# Mutating a minibinder against CueR

Target, the HTH-type transcriptional regulator CueR from Pseudomonadota: MNIGRAAEKTGLSVKTIRYYEEIGLVDADRAENGYRDFGDRQITQLRMLAQARHLGFGLEECRELLDLNADPDRASRDVQALAVRNLNAVRSKIRQLQDLEDELERLIQECHGDDAPDCAILDGLSGSIDHLAGRKA

Starting binder, 90 residues: GLSYADLAAMKALIDAGLEAAKNGDEKGAKAAYQKLVDYLLDIFLKFESPDEVEDGLDAAADFMKENGVSKDTADDIIEDLIKRYVKARQ

The predicted pose of the binder on its target:
Amino acid sequence: MNIGRAAEKTGLSVKTIRYYEEIGLVDADRAENGYRDFGDRQITQLRMLAQARHLGFGLEECRELLDLNADPDRASRDVQALAVRNLNAVRSKIRQLQDLEDELERLIQECHGDDAPDCAILDGLSGSIDHLAGRKA
Amino acid sequence: GLSYADLAAMKALIDAGLEAAKNGDEKGAKAAYQKLVDYLLDIFLKFESPDEVEDGLDAAADFMKENGVSKDTADDIIEDLIKRYVKARQ
Repeated sequence: MNIGRAAEKTGLSVKTIRYYEEIGLVDADRAENGYRDFGDRQITQLRMLAQARHLGFGLEECRELLDLNADPDRASRDVQALAVRNLNAVRSKIRQLQDLEDELERLIQECHGDDAPDCAILDGLSGSIDHLAGRKA
Repeated sequence: GLSYADLAAMKALIDAGLEAAKNGDEKGAKAAYQKLVDYLLDIFLKFESPDEVEDGLDAAADFMKENGVSKDTADDIIEDLIKRYVKARQ
């Protein structure tokens, strides 16, 4: 199928599929007219990439997943270890977002929300940029 | 992240390309879009991971759509950017 149909079937954009091909994550066949042709193998690979990216796997981890999937002698513990590494990164981001939520709630509670110029939100942002932003990722 | 100055420069190049195309100036439109690709390429070469490049391609496509670039023109710009980026990193 052409790249437009592959995008529809996989939920990826055409530009993303082109990028994945250009960096060697997938290898499209060529039709007689020279256009990209995506068969069942490539669609399976693209669907796996789309789901792995959605779950937060980085592109180099996606390369490892595709390699492990193609290896009939793979150990399931190697796949599990890769997934656990990603889960821990996701949990770290959740904690950082929760810390940001708490900080914003505190600043909002300290702001009077009136016509006066004093604002704890503005004071917090101007005085602690590294602390507010530095807890992210 | 893109600075406000980066977004303003990209918008100016898009507006120049759109105005040239509206006036039938195909060379002027092409020149403006080539400058946009050059600008984006410089930004993309500073990225440290292929993940940032993927996110950047999505952001660039969205920005061009929001500023009135046609789908066909945006697709051409993005394809040129990908090819030049990968070649520059070889």

The site is a mostly helical patch of CueR, with aromatic Tyr19 and Tyr20 and positively charged Lys15, Arg18 and Arg53. The binder meets it with helices 3 and 4, and all mutations are in the binder. The structures and binding effects described here are computed predictions, not measurements.

## Mutant 1

Q: What do Glu54Val in helix 3 and Ile78Asp in helix 4 do?

A: They are predicted to weaken binding greatly, and the mutant cannot be placed reliably. Valine cannot make Glu54's hydrogen bond to target Tyr20 or salt bridge to Arg53, and aspartate offers target Lys15 less hydrocarbon than Ile78. Either change could be responsible.

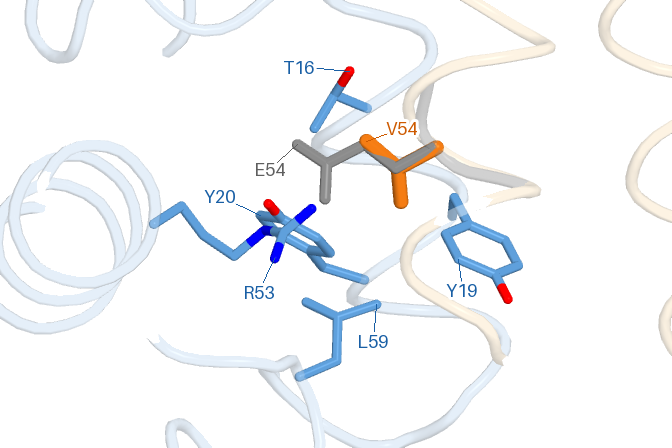
Glu54Val near target Tyr19, Tyr20 and Arg53, with the old side chain gray, the new one orange and target residues blue. The close-ups each come from a single predicted structure, whose polar contacts are dashed; the text goes by what most predictions agree on, which may be fewer bonds.

## Mutant 2

Q: How do Val53Ile, Glu54Gln and Glu79Met fare?

A: Predicted binding weakens sharply, with no dependable docking. The mutations enlarge the side chain against target Tyr19 and remove the charges paired with target Arg53 and Arg18. Their effects cannot be separated.

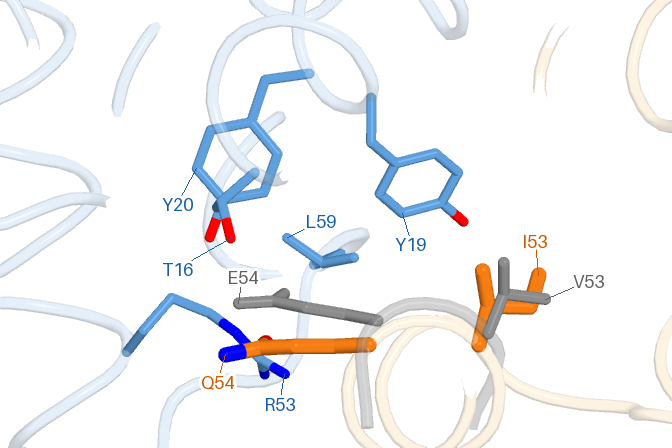
Glu54Gln and Val53Ile, overlaid on the earlier pose, near target Tyr19, Tyr20 and Arg53.

## Mutant 3

Q: What follows from Ala12Lys in helix 1 and Lys71Gln in helix 4?

A: The pair is predicted to strengthen binding and becomes the running best. Neither position touches CueR consistently, and binder Glu54 loses contact with target Tyr19, so the contacts do not explain the gain.

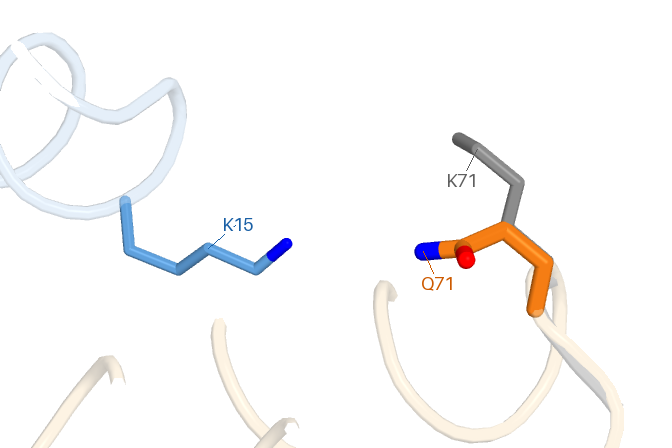
Lys71Gln and target Lys15, with the old binder overlaid on the new pose.

## Mutant 4

Q: What happens with Asp58Gly, Glu79Lys and Val86Thr?

A: Binding is predicted to weaken greatly, and the mutant's placement is uncertain. In the running best, Asp58 hydrogen-bonds to target Ser13, Glu79 pairs with target Arg18 and Arg36, and Val86 rests against target Tyr19, Glu22 and Ile23. Glycine may loosen helix 3, lysine may repel the arginines, and threonine makes a nonpolar contact more polar.

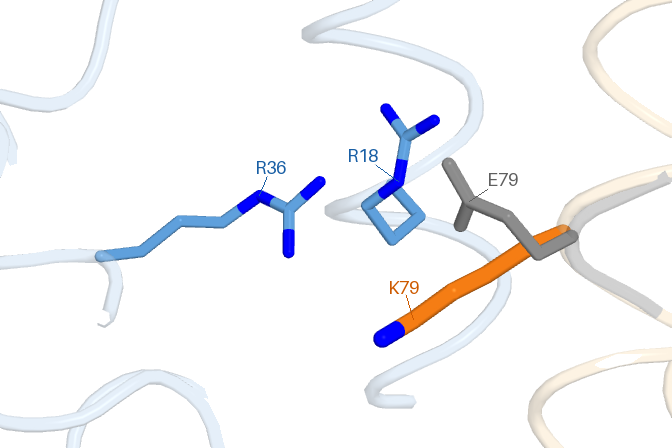
Glu79Lys, overlaid on the earlier pose, near target Arg18 and Arg36.

## Mutant 5

Q: What is the effect of Leu57Ile, Asp58His and Glu79Leu?

A: This mutant is predicted to weaken binding. Ile57 still touches target Lys15 and Tyr19. His58 trades the hydrogen bond to target Ser13 for one to Thr16 and leans on Lys15, while Leu79 touches target Arg18 without a salt bridge. Elsewhere, binder Pro50 and Asp51 gain hydrogen bonds, but Ile82 loses target Arg18 and Tyr85 loses target Tyr19, so looser helix 4 packing may contribute.

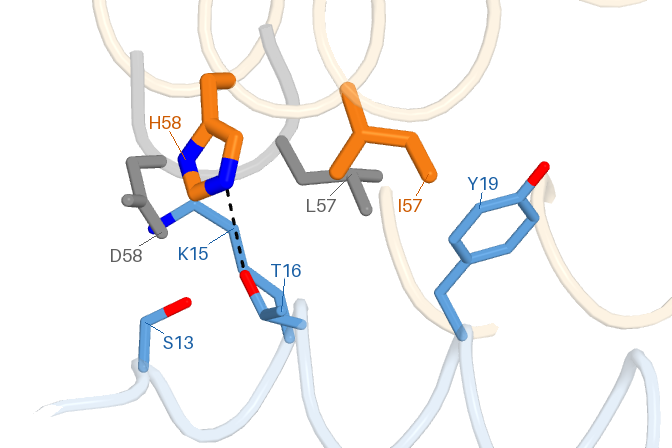
Leu57Ile and Asp58His near target Ser13, Lys15, Thr16 and Tyr19.

## Mutant 6

Q: Where do Glu54Ser, Asp58Tyr and Glu79Asp lead?

A: They bring a large predicted weakening, and no trustworthy complex emerges. Serine is probably too short to reach target Tyr20 and Arg53, tyrosine puts a bulky ring near target Ser13, and aspartate has less reach toward target Arg18 and Arg36. No single cause is isolated.

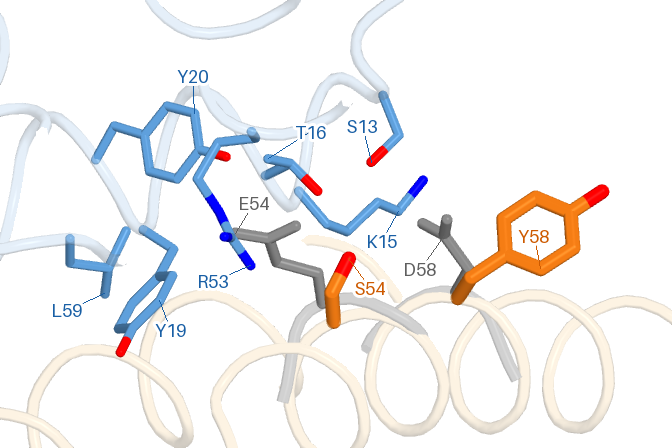
Glu54Ser and Asp58Tyr, overlaid on the earlier pose, near target Ser13, Lys15, Tyr20 and Arg53.

## Mutant 7

Q: How does the binder respond to Leu18Ala in helix 1 and Ile78Leu?

A: Predicted binding strengthens, making this the running best. Binder position 18 makes no lasting target contact, and Leu78 lies against target Lys15 as isoleucine did. Binder Pro50 gains a backbone hydrogen bond to target Tyr19, and Asp51 bonds to the backbone of target Leu59, while Asp58 lets go of target Ser13. The pair may reseat helix 3, though similar bonds did not rescue mutant 5.

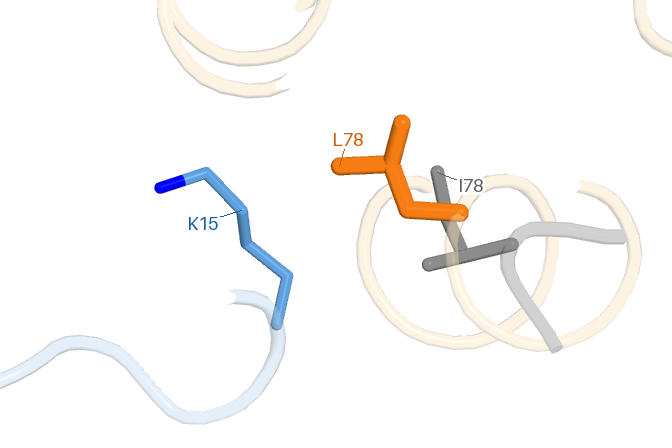
Ile78Leu beside target Lys15.

## Mutant 8

Q: What comes of Asp55Val, Leu57Asn and Leu78Phe?

A: The trio is predicted to weaken binding greatly. Position 55 stays clear of CueR and Phe78 still meets target Lys15, but Asn57 loses leucine's contact with target Tyr19. Binder Glu79 also loses its bridge to target Arg36. A small polar side chain at 57 plausibly covers the tyrosine ring poorly.

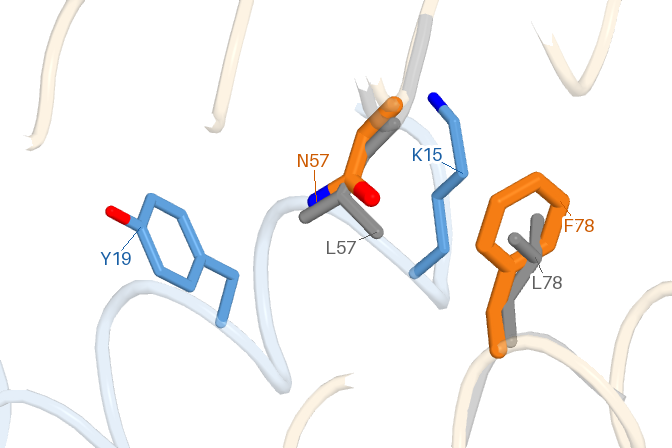
Leu57Asn and Leu78Phe near target Lys15 and Tyr19.

## Mutant 9

Q: What do Pro50Leu and Glu54Ala do in helix 3?

A: Predicted binding is essentially unchanged, and the running best stays. Leu50 keeps the backbone bond to target Tyr19 and adds contact with target Ile23. Ala54 still touches Tyr19 but gives up target Tyr20 and Arg53. Glu54's polar contacts are therefore dispensable here, perhaps because the added packing compensates.

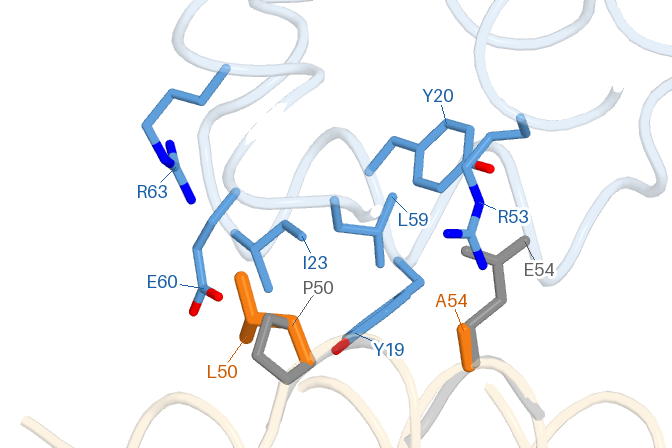
Pro50Leu and Glu54Ala near target Tyr19, Tyr20, Ile23 and Arg53.

## Mutant 10

Q: What about Asp58Leu with Ile82Leu?

A: These are predicted to weaken binding severely, leaving the docking unresolved. Leucine cannot form the salt bridge that Asp58 makes with target Lys15 in the running best. At 82, different branching may alter the fit against target Tyr19 and Glu22.

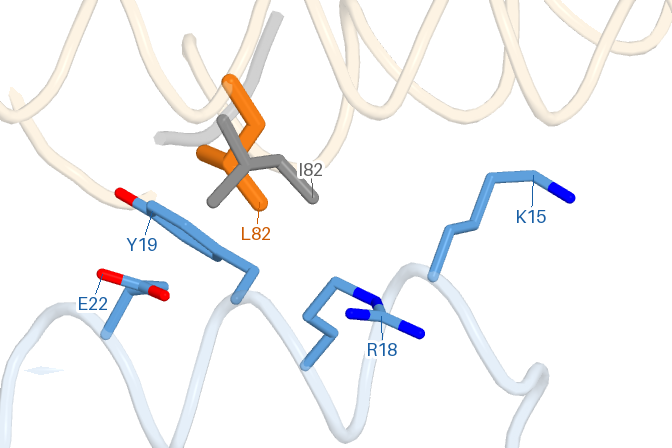
Ile82Leu near target Lys15, Arg18, Tyr19 and Glu22.

## Mutant 11

Q: How do Glu54Asp and Glu79Trp compare with the running best?

A: They leave predicted binding about level and are not kept. Asp54 retains the bonds to target Tyr20 and Arg53, and binder Asp55 now pairs with Arg53 too. Trp79 replaces salt bridges with packing against target Arg18, Glu22 and Arg36, suggesting that 79 need not be acidic.

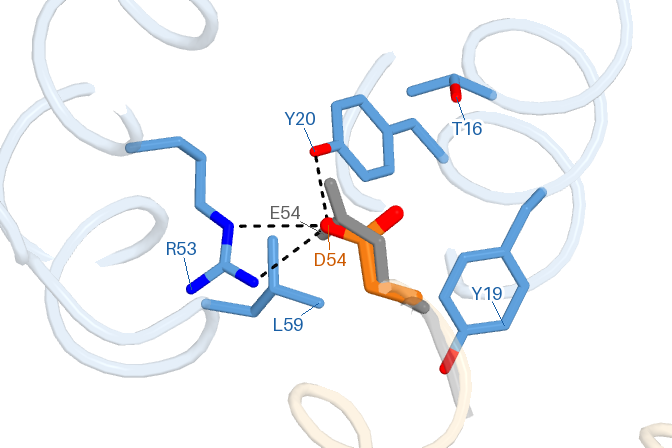
Glu54Asp near target Tyr19, Tyr20, Arg53 and Leu59.

## Mutant 12

Q: What results from Asp58Gln, Asp75Gln and Lys83Asn?

A: A steep weakening of binding is predicted, with no reliable binding position. Gln58 lacks the charge that paired with target Lys15, and Gln75 alters a residue touching target Val14 and Arg18. Asn83 removes a positive charge near target Arg36, which ought to ease repulsion, so the lost acids are likelier causes.

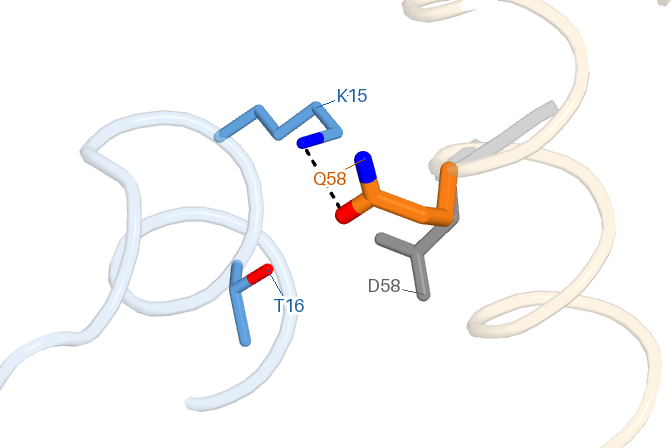
Asp58Gln near target Lys15 and Thr16.

## Mutant 13

Q: What do Ile43Val in helix 2, Ala61Glu in helix 3 and Arg89Lys in helix 4 change?

A: They are predicted to strengthen binding, giving a new running best. Ala61 only touched target Lys15, whereas Glu61 also forms a salt bridge with it. Positions 43 and 89 make no stable target contact, so the bridge is the likeliest explanation, though it is not tested alone.

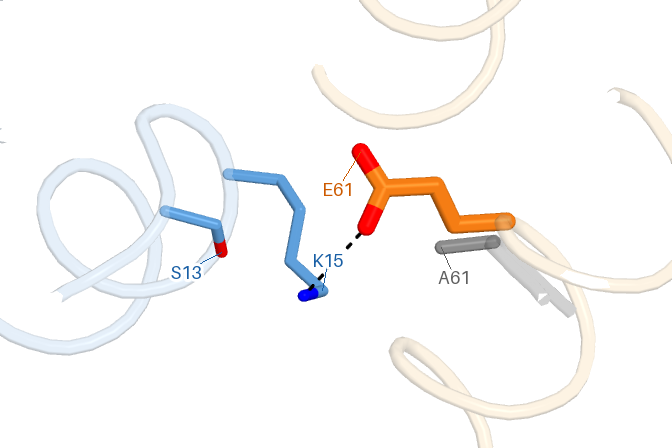
Ala61Glu near target Ser13 and Lys15.

## Mutant 14

Q: What is the effect of Leu13Tyr in helix 1 and Lys30Ala in helix 2?

A: Predicted binding holds about steady, so the running best stands. Neither binder position engages CueR before or after, which fits the lack of change.

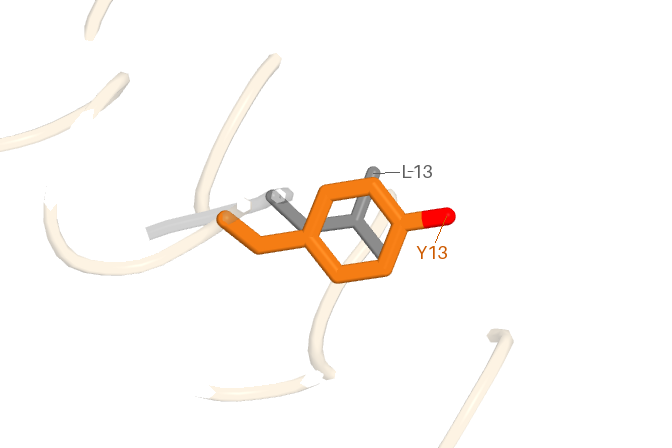
Leu13Tyr, with no target residue close enough to draw.

## Mutant 15

Q: How do Asp51Thr and Ile82Val fare?

A: Together they are predicted to weaken binding greatly. Thr51 hydrogen-bonds to target Arg53 but loses the salt bridge, the contact with target Gly58 and the bond to Leu59's backbone. Binder Pro50 also loses its bond to target Tyr19. Val82 still touches target Tyr19 and Glu22, so suspicion falls mainly on position 51.

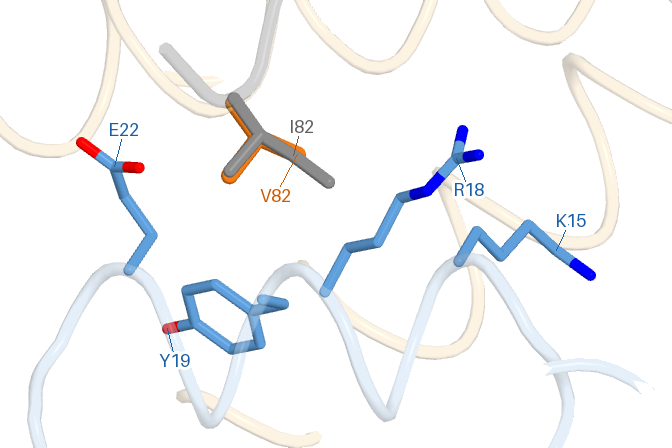
Ile82Val near target Lys15, Arg18, Tyr19 and Glu22.

## Mutant 16

Q: What happens with Leu57Tyr and Leu78Lys?

A: Predicted binding weakens drastically, and the complex cannot be modelled with confidence. Both leucines lay against target Lys15, and Leu57 against Tyr19 too. Tyrosine may crowd that space, while lysine could repel Lys15.

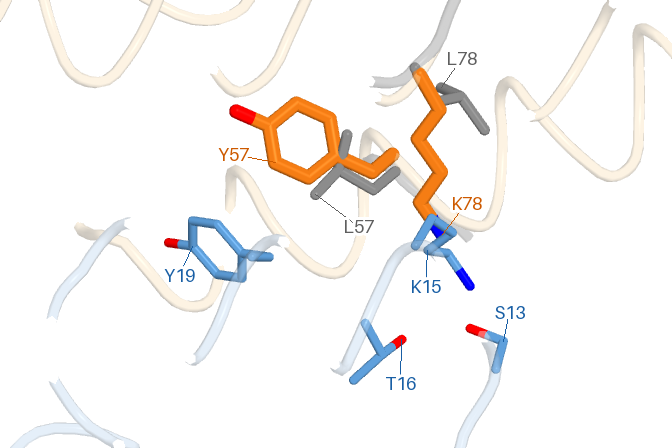
Leu57Tyr and Leu78Lys, overlaid on the earlier pose, near target Lys15 and Tyr19.

## Mutant 17

Q: What follows from Asp62Gln in helix 3, with Glu79Ala and Asp80Val in helix 4?

A: This mutant is predicted to strengthen binding and becomes the running best. Ala79 still touches target Arg18 but gives up the bridges to Arg18 and Arg36, while binder Asp75 gains contact with target Val14. Positions 62 and 80 have no persistent target contact. The contacts do not clearly explain the gain.

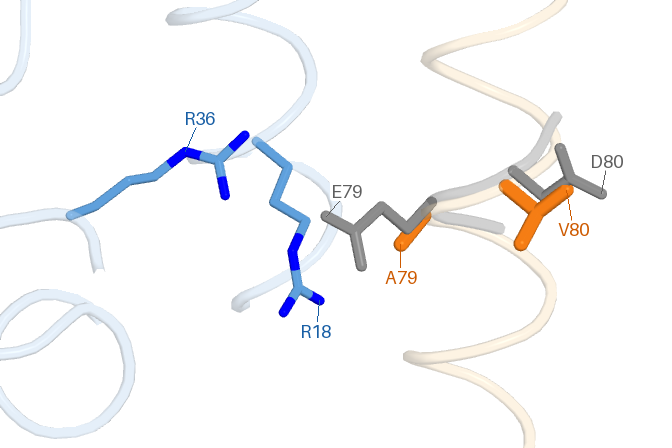
Glu79Ala and Asp80Val near target Arg18 and Arg36.

## What CueR asks of a binder

Mutant 17 is the overall best, predicted to bind far more strongly than the start, with a confidently modelled interface. It carries the mutations of mutants 3, 7, 13 and 17.

Final binder: GLSYADLAAMKKLIDAGAEAAKNGDEKGAKAAYQKLVDYLLDVFLKFESPDEVEDGLDAAEQFMKENGVSQDTADDILAVLIKRYVKAKQ

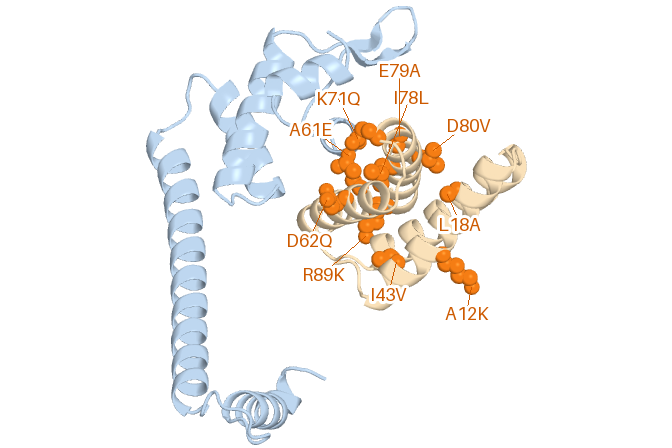
The final complex, with the target pale blue, the binder pale orange and side chains that differ from the start as orange spheres.

The predictions favor acids at binder positions 58 and 61, facing target Lys15, and Asp51 against target Arg53 and the Leu59 backbone. They also favor medium-sized aliphatic side chains around target Lys15 and Tyr19, namely Leu57, Leu78 and Ile82, with Val53 on Tyr19 and Val86 on target Glu22.

Other binder positions look more tolerant. Position 54 accepts aspartate, or alanine alongside Leu50, and 79 can do without its salt bridges.

The predictions argue against replacing Asp51, Leu57, Asp58 or Ile82, and against charged or aromatic residues at 78. Every mutant with such a change is predicted to bind more weakly, although each carries other mutations that may share the blame.